# Substitutions in a minibinder against flavin reductase

The target is flavin reductase from Cupriavidus.

Target sequence: MIPALAPLPYDTQACNDSGQDDPARAISHDGAARRALRDALGQFATGVTIVTAADADGQPVGVTINAFTSVSLAPPLLLWCLARSSGSLAALRAAPCHAINVLGSGQQALCRRFAARGADRFAGVDCRPGPFGTVLSGGTLAYFICRHHSVRVVGDHVIFVVEVVAYGSTPGAPLVFHAGGFEVPAP

Starting binder sequence: NEEILKLVDEIKKLIEEPNKGNEEEIEVGIKVLRIVVEYYIERGDYKQLLKNLKLQIKYLIKEIEEKEQ

Modelled complex:
Amino acid sequence: MIPALAPLPYDTQACNDSGQDDPARAISHDGAARRALRDALGQFATGVTIVTAADADGQPVGVTINAFTSVSLAPPLLLWCLARSSGSLAALRAAPCHAINVLGSGQQALCRRFAARGADRFAGVDCRPGPFGTVLSGGTLAYFICRHHSVRVVGDHVIFVVEVVAYGSTPGAPLVFHAGGFEVPAP
Amino acid sequence: NEEILKLVDEIKKLIEEPNKGNEEEIEVGIKVLRIVVEYYIERGDYKQLLKNLKLQIKYLIKEIEEKEQ
Repeated sequence: MIPALAPLPYDTQACNDSGQDDPARAISHDGAARRALRDALGQFATGVTIVTAADADGQPVGVTINAFTSVSLAPPLLLWCLARSSGSLAALRAAPCHAINVLGSGQQALCRRFAARGADRFAGVDCRPGPFGTVLSGGTLAYFICRHHSVRVVGDHVIFVVEVVAYGSTPGAPLVFHAGGFEVPAP
Repeated sequence: NEEILKLVDEIKKLIEEPNKGNEEEIEVGIKVLRIVVEYYIERGDYKQLLKNLKLQIKYLIKEIEEKEQ
């Protein structure tokens, strides 16, 4: 489960605007509708990234993101989305640049670490140090060093359209997120 | 600030002048340094510019020293 992937609310069957609401009924159905939408969205398999930057004090921040895609080659633009509720939002929005680290199949533990709440995300993490983009340790398939092109609040997420200013890659098996779980594609 | 931009240009020249097998990490560090300078100058936030420049220059120096071993 990756918190940054919260889908838009799906409100078709759980609530009634009649003014005779049963709060327990509304809460129950709203949660079921969101879960159903998330399950449907999860059928679209994705890779997994960790977006990293430095905060205003030079301390590293990072968050697991699977809502990522390419946008353009000329200019080189990517897109990624972050939940408005993320504790990393302020730092990532204010950073002059950031790194997007594409995870390999051996990096499930790292994925979970940067998706979970906690103060020690970077403790013991093998990475190349940098002020605004850390290439995370062995098995990372690609990194993109990016600056903001545009940042827009859309529903319960923030869309970051970003320009690639440097990148590198190392071929390998990807970490895949599908149907609420992780898979490793057959070679 | 003119001094900061001049420093960035001087570092860039040093990296590009007669180099064979140039180190990609140093080149990325220079690009990031330039982005930081442009970002904070555009916003008029010279306090954050100086703070971030010190951090970026510190990391770039470390990268250069590690490659020279």

All structures and binding outcomes here are computed predictions, not measurements.

## Helix 3 and its helix 2 neighbors

Problem: What does Q56T/E63A, in binder helix 3, do to the starting design?

Solution: Predicted affinity rises, and this candidate becomes the baseline. The shorter Thr56 keeps Gln56's contact with target Pro131 but loses Phe132, which binder Val28 and Tyr59 now reach. Position 63 only grazes target Arg128 before and after, while binder Glu66 gains a salt bridge to it. The benefit may come from this resettling, though neither substitution is tested alone.

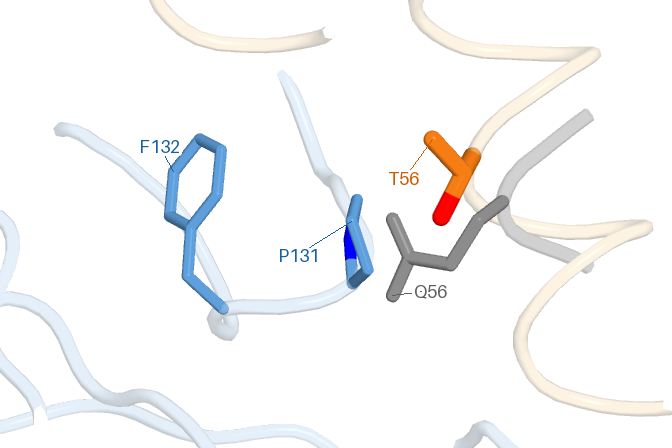
Q56T beside target Pro131 and Phe132, with the old side chain gray, the new one orange and target residues blue. These views use one predicted model apiece and draw its polar contacts as dashes; the text counts only contacts that most of the models share.

Problem: How does V28L/Y59D/A63I/E66V fare?

Solution: It ranks far lower, with no reliable placement on the target. In the baseline, Val28 touches target Phe132, Tyr59 lies along the target's Arg128–Phe132 loop, and Glu66 pairs with Arg128. Losing both the broad ring and that charge pair could be costly, but the other substitutions may contribute.

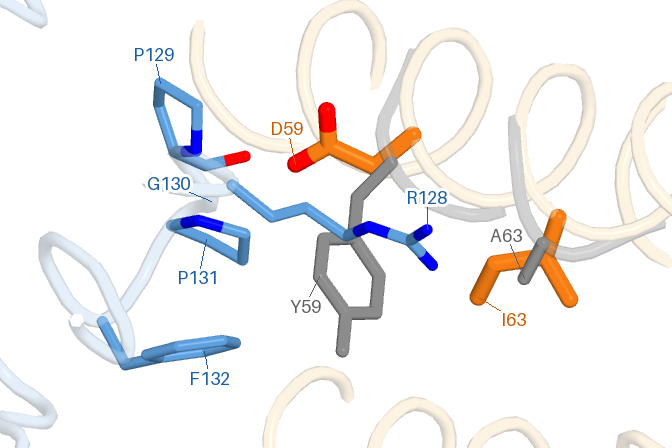
Y59D and A63I, overlaid on the baseline pose, beside target Arg128 through Phe132.

Problem: What happens when V32L/L55F enlarges side chains on helices 2 and 3?

Solution: The calculation strongly disfavors the pair and finds no convincing complex. Baseline Val32 meets target Cys97 and Pro131, and Leu55 meets target Gly58 and Pro131. Both replacements remain hydrophobic, and these contacts alone do not explain the loss.

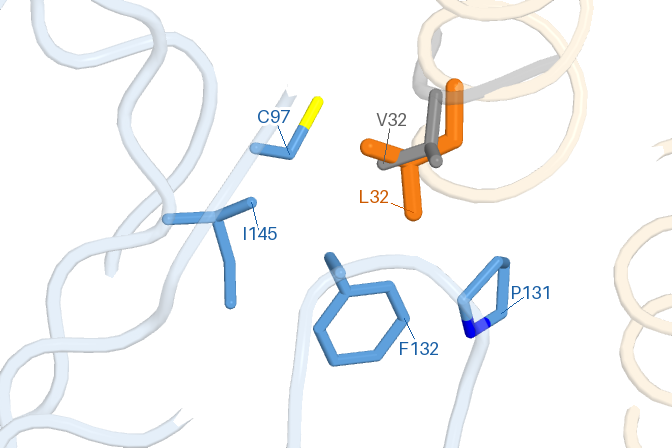
V32L among target Cys97, Pro131, Phe132 and Ile145.

Problem: Where does I35Q/Y40L, in helix 2, rank?

Solution: Far below the baseline, with its binding mode unresolved. Ile35 normally rests against target Pro96, Arg147 and Val165, and Tyr40 against Pro96. Glutamine's polar amide may suit that largely nonpolar contact poorly, and leucine offers the proline no flat ring.

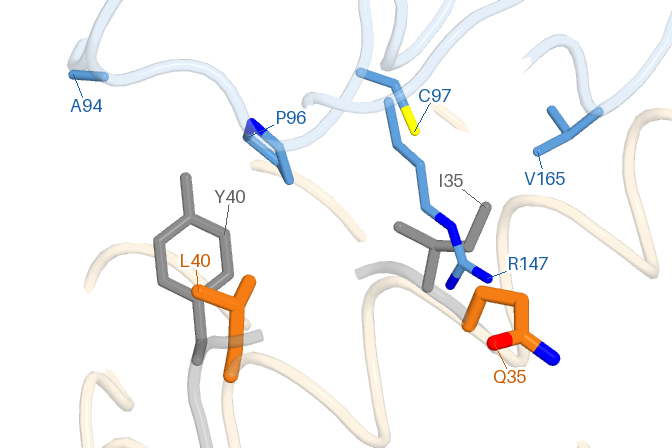
I35Q and Y40L, overlaid on the baseline pose, near target Pro96, Arg147 and Val165.

Problem: What is the effect of Q48R/Y59H in helix 3?

Solution: The modelled interface deteriorates. Gln48 hydrogen-bonds to the backbone of target Ala56, whereas Arg48 hardly reaches that residue. His59 keeps the tyrosine's loop partners with a smaller ring, while binder Val28 shifts from target Phe132 to Ala166. The lost hydrogen bond is one plausible cause.

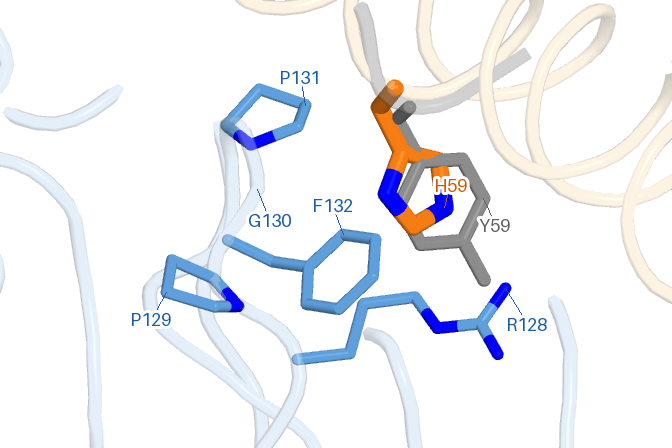
Y59H against the target loop from Arg128 to Phe132.

Problem: How does the calculation treat V28M/I35V/T56F/Y59V?

Solution: Predicted affinity falls steeply, and the binder's position becomes uncertain. The candidate removes Tyr59's ring from the target's Arg128–Phe132 loop and adds bulk where Thr56 meets Pro131 and Val28 meets Phe132. That reshaping may spoil the fit; the effect of I35V cannot be separated from it.

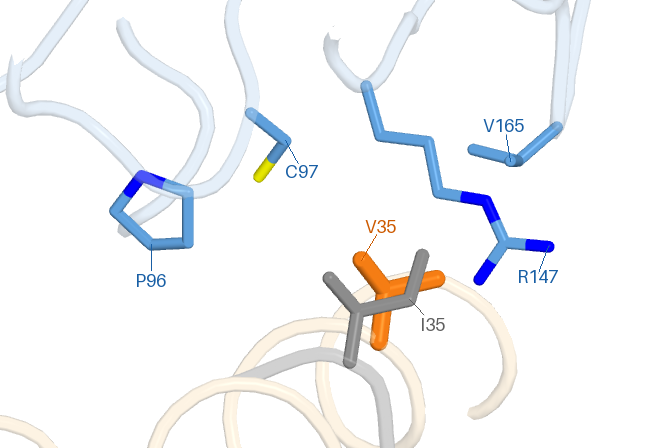
I35V beside target Pro96, Cys97, Arg147 and Val165.

## The polar rim and adjoining nonpolar positions

Problem: Does E66K/Q69N, near the binder's C-terminus, matter?

Solution: Predicted affinity is essentially unchanged, and the baseline stays. Lys66 gives up the salt bridge to target Arg128, as does binder Glu25, while position 69 makes no lasting contact either way. New packing, including binder Val36 on target Pro96, may compensate, or these salt bridges may contribute little.

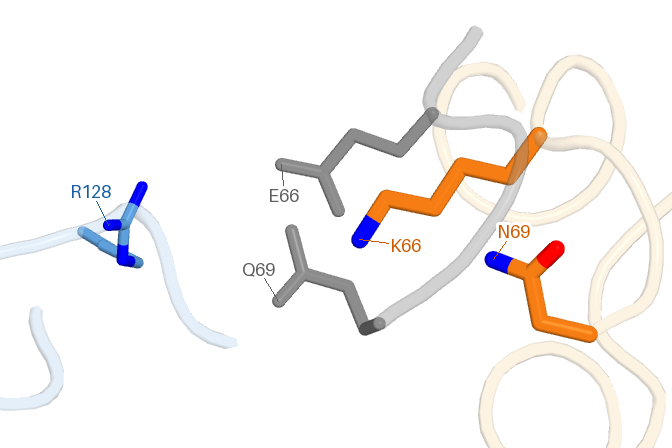
E66K and Q69N, shown with target Arg128.

Problem: What comes of E25T/I35Y/Q48Y/L55M?

Solution: The candidate is heavily disfavored and yields no trustworthy docking. It removes the side chains behind Glu25's salt bridge to target Arg128 and Gln48's hydrogen bond to target Ala56. Tyrosine may also be too large for Ile35's place beside target Pro96 and Val165.

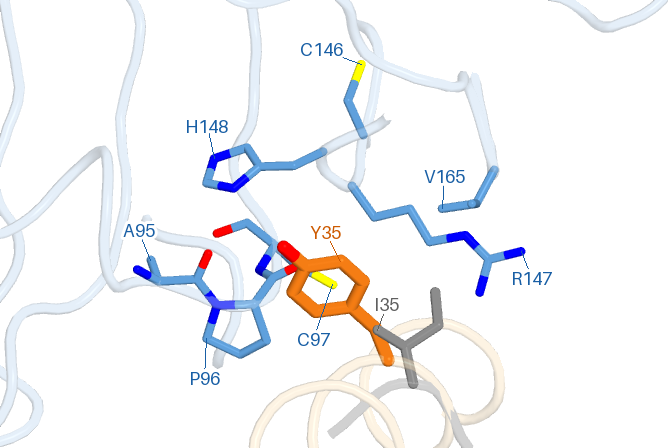
I35Y, overlaid on the baseline pose, near target Pro96, Cys97, Arg147 and Val165.

Problem: How does V28F/E66S compare with the baseline?

Solution: It ranks much lower, without a well-defined complex. Since an earlier candidate loses Glu66's bridge to target Arg128 at little cost, suspicion falls on Phe28. Its ring may crowd the spot where valine touches target Phe132.

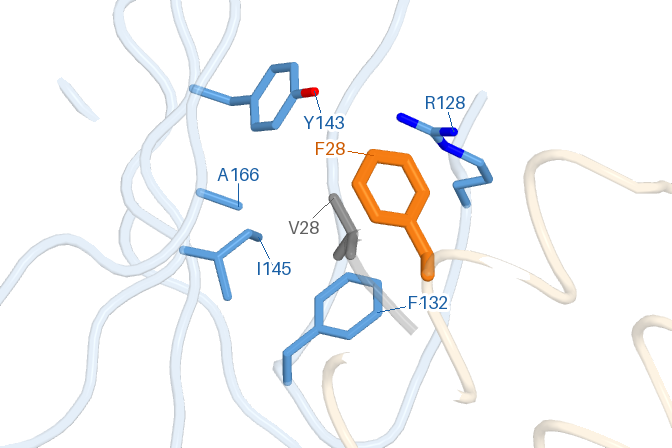
V28F near target Phe132, Tyr143, Ile145 and Ala166.

Problem: Which way does K31Y/L55I move the prediction?

Solution: Predicted affinity falls. Lys31 donates a hydrogen bond to the backbone of target Val165, while Tyr31 merely leans on that residue. Ile55 keeps target Gly58 but trades Pro131 for Phe132, and binder Gln48 loses its bond to target Ala56. The new packing apparently does not repay these losses.

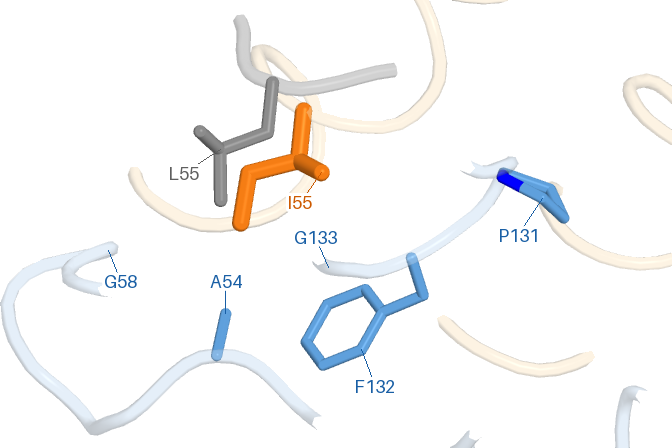
L55I among target Gly58, Pro131 and Phe132.

Problem: What does E25D/V32N do in helix 2?

Solution: The ranking drops sharply, and no dependable pose emerges. Asparagine puts an amide where Val32 makes nonpolar contact with target Cys97 and Pro131, possibly burying it without a partner. Aspartate keeps Glu25's charge but has less reach toward target Arg128.

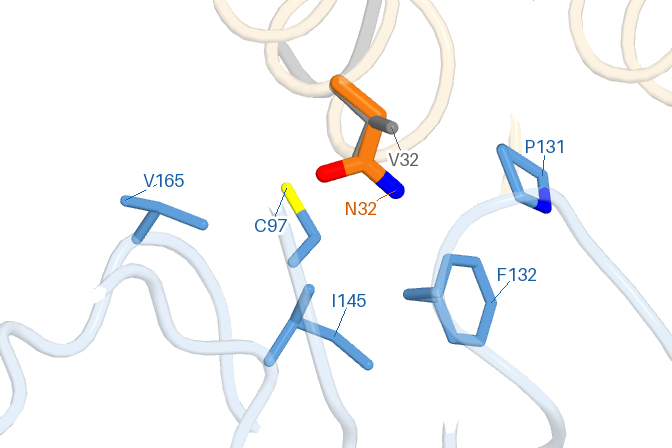
V32N, overlaid on the baseline pose, near target Cys97, Pro131 and Phe132.

## The faces of helices 2 and 3

Problem: How is V32I/L55Y judged?

Solution: It is strongly disfavored by the calculation, which cannot place it with confidence. Isoleucine adds bulk near target Cys97 and Pro131, and tyrosine brings a hydroxyl toward Leu55's site at target Gly58 and Pro131. Either the branched shape or the polar group could be responsible.

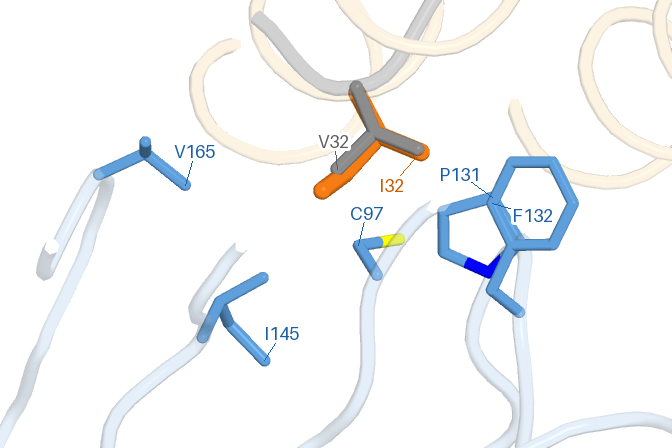
V32I among target Cys97, Pro131, Phe132, Ile145 and Val165.

Problem: What results from I35V/K62E?

Solution: The modelled interface improves, and both substitutions enter the baseline. Lys62 has no stable partner, but Glu62 lies against target Arg128 and forms a salt bridge. Val35 keeps target Arg147 and Val165 while releasing Pro96. Binder Glu24 gains a hydrogen bond to target Tyr143, although binder Lys31 and Lys51 lose polar links. Charge complementarity is a plausible explanation, but K62E is not isolated.

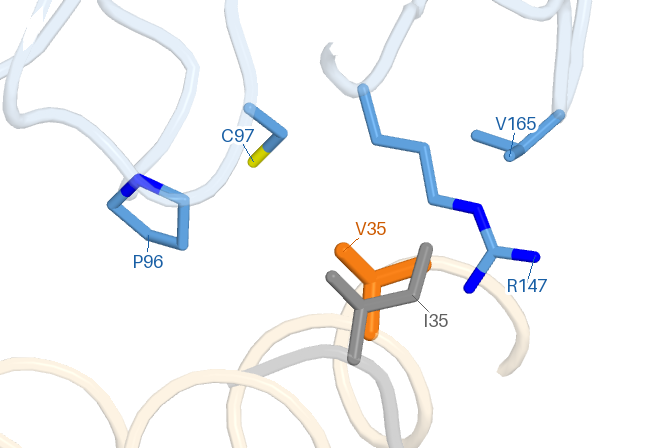
I35V with target Pro96, Cys97, Arg147 and Val165.

Problem: Where does Y40W/L55T stand?

Solution: It ranks lower than the baseline. Trp40 still touches target Pro96, and Thr55 keeps Leu55's contacts with target Gly130 and Pro131, so the partners do not explain the decline. The smaller, more polar threonine may simply cover the loop less well.

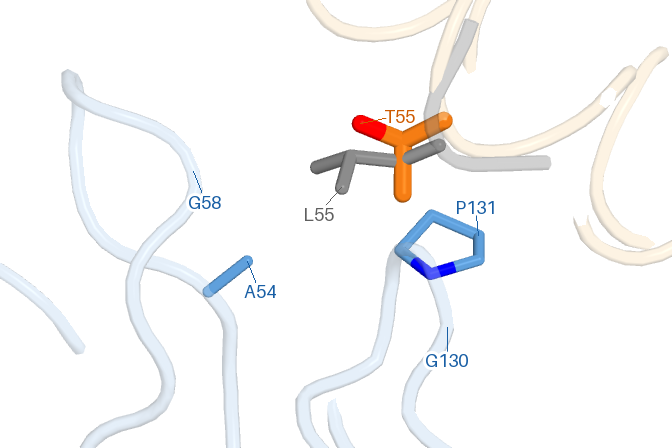
L55T near target Ala54, Gly58, Gly130 and Pro131.

Problem: What if T56Q/E62K restores the starting residues at these helix 3 positions?

Solution: Predicted affinity falls a long way. Gln56 touches target Pro131 as threonine does, but Lys62 loses the bridge to target Arg128 and may repel it. Binder Val28 also leaves target Phe132 and Tyr143. At least one of Thr56 and Glu62 therefore seems valuable.

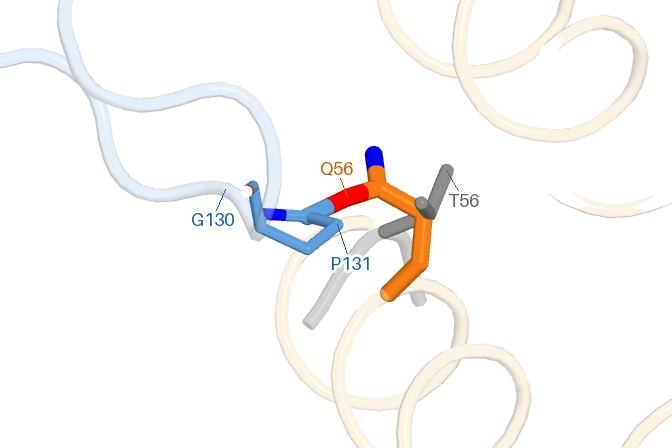
T56Q beside target Gly130 and Pro131.

Problem: How does K12I/V32L/Y39F/L55F perform?

Solution: It ranks higher and becomes the baseline. Leu32 keeps target Phe132 and exchanges Pro131 for Val165. Phe55 adds target Gly58 to Gly130 and Pro131; glycines leave backbone exposed for a flat ring to cover. Phe39 replaces Tyr39's hydrogen bond to target Ala94 with packing, and Ile12, in helix 1, has no persistent target contact.

V32L/L55F is strongly disfavored in the earlier baseline, so context matters. Perhaps the smaller Val35 now leaves room for Leu32, though the other differences could also contribute.

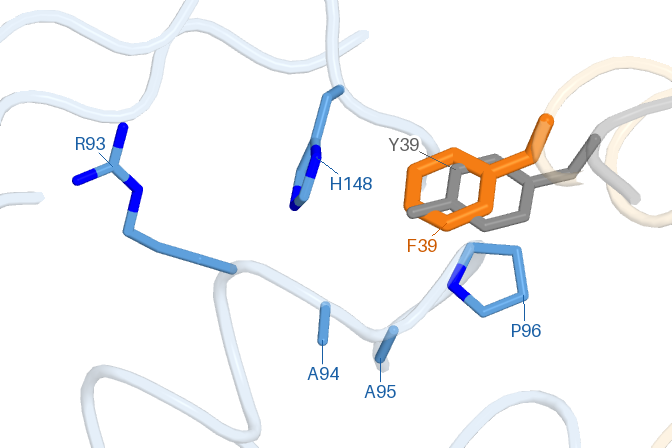
Y39F beside target Arg93 through Pro96 and His148.

## Helix 2 and the target's Pro96 region

Problem: What follows from V35L/Y40H?

Solution: Predicted affinity drops markedly, leaving the bound arrangement in doubt. Val35 sits against target Cys97 and Arg147, where leucine's longer, differently branched chain may not fit. Histidine also offers target Pro96 a smaller, more polar ring than Tyr40 does.

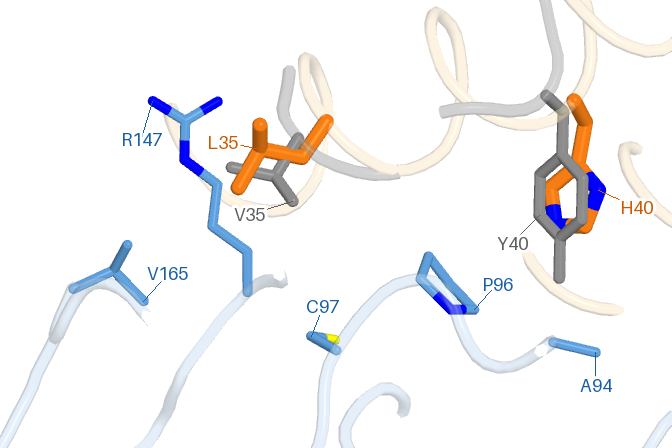
V35L and Y40H near target Pro96, Cys97 and Arg147.

Problem: How does L32V/F39H/Y40L/Y59Q rank?

Solution: Far lower, with no credible complex. It shortens Leu32 beside target Phe132 and Val165, and replaces the Phe39 and Tyr40 rings covering target Ala94 through Pro96. It also removes Tyr59, which hydrogen-bonds to target Arg128 and lies along the following loop. Lost nonpolar coverage is a likely cause.

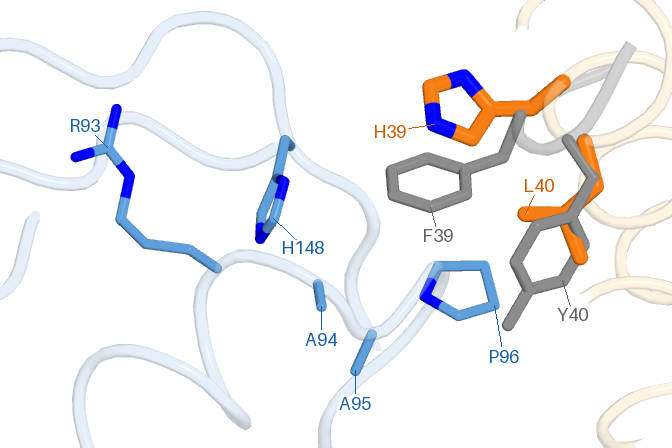
F39H and Y40L, overlaid on the baseline pose, near target Arg93 through Pro96.

## The whole interface

The best design carries K12I/V32L/I35V/Y39F/L55F/Q56T/K62E/E63A. It ranks far higher than the start, and its interface is confidently predicted.

Final sequence: NEEILKLVDEIIKLIEEPNKGNEEEIEVGIKLLRVVVEFYIERGDYKQLLKNLKFTIKYLIEAIEEKEQ

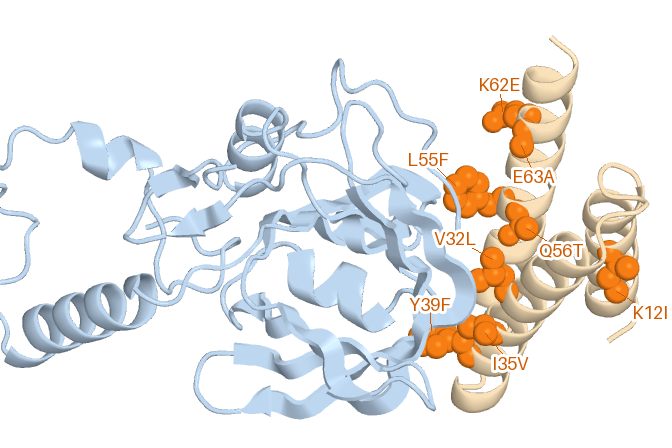
The final complex, with the target pale blue, the binder pale orange and side chains that differ from the start as orange spheres.

The predictions favor a nonpolar center flanked by aromatic rings, although every lesson comes from combined substitutions. On binder helix 2, Leu32 and Val36 meet target Phe132, a compact Val35 fits against target Cys97 and Arg147, and Phe39 and Tyr40 cover the target's Pro96 region. On helix 3, Phe55, a small Thr56 and Tyr59 cover the target loop around Pro131.

At the rim, they favor hydrogen-bond donors at binder positions 48 and 51 for the backbone of target Ala56, with Lys51 also pairing with target Asp57. Acidic residues suit the area near target Arg128. Binder Glu66 holds that salt bridge in the final model but appears replaceable earlier, while Glu62 is carried forward without keeping its bridge.

Candidates are disfavored when they put polar amides at binder positions 32 or 35, place leucine or tyrosine at 35, enlarge Val28, or replace Gln48, Tyr40 or Tyr59. Added bulk at 32 and 55 is favored only alongside other changes, so those side chains are best chosen together with their neighbors.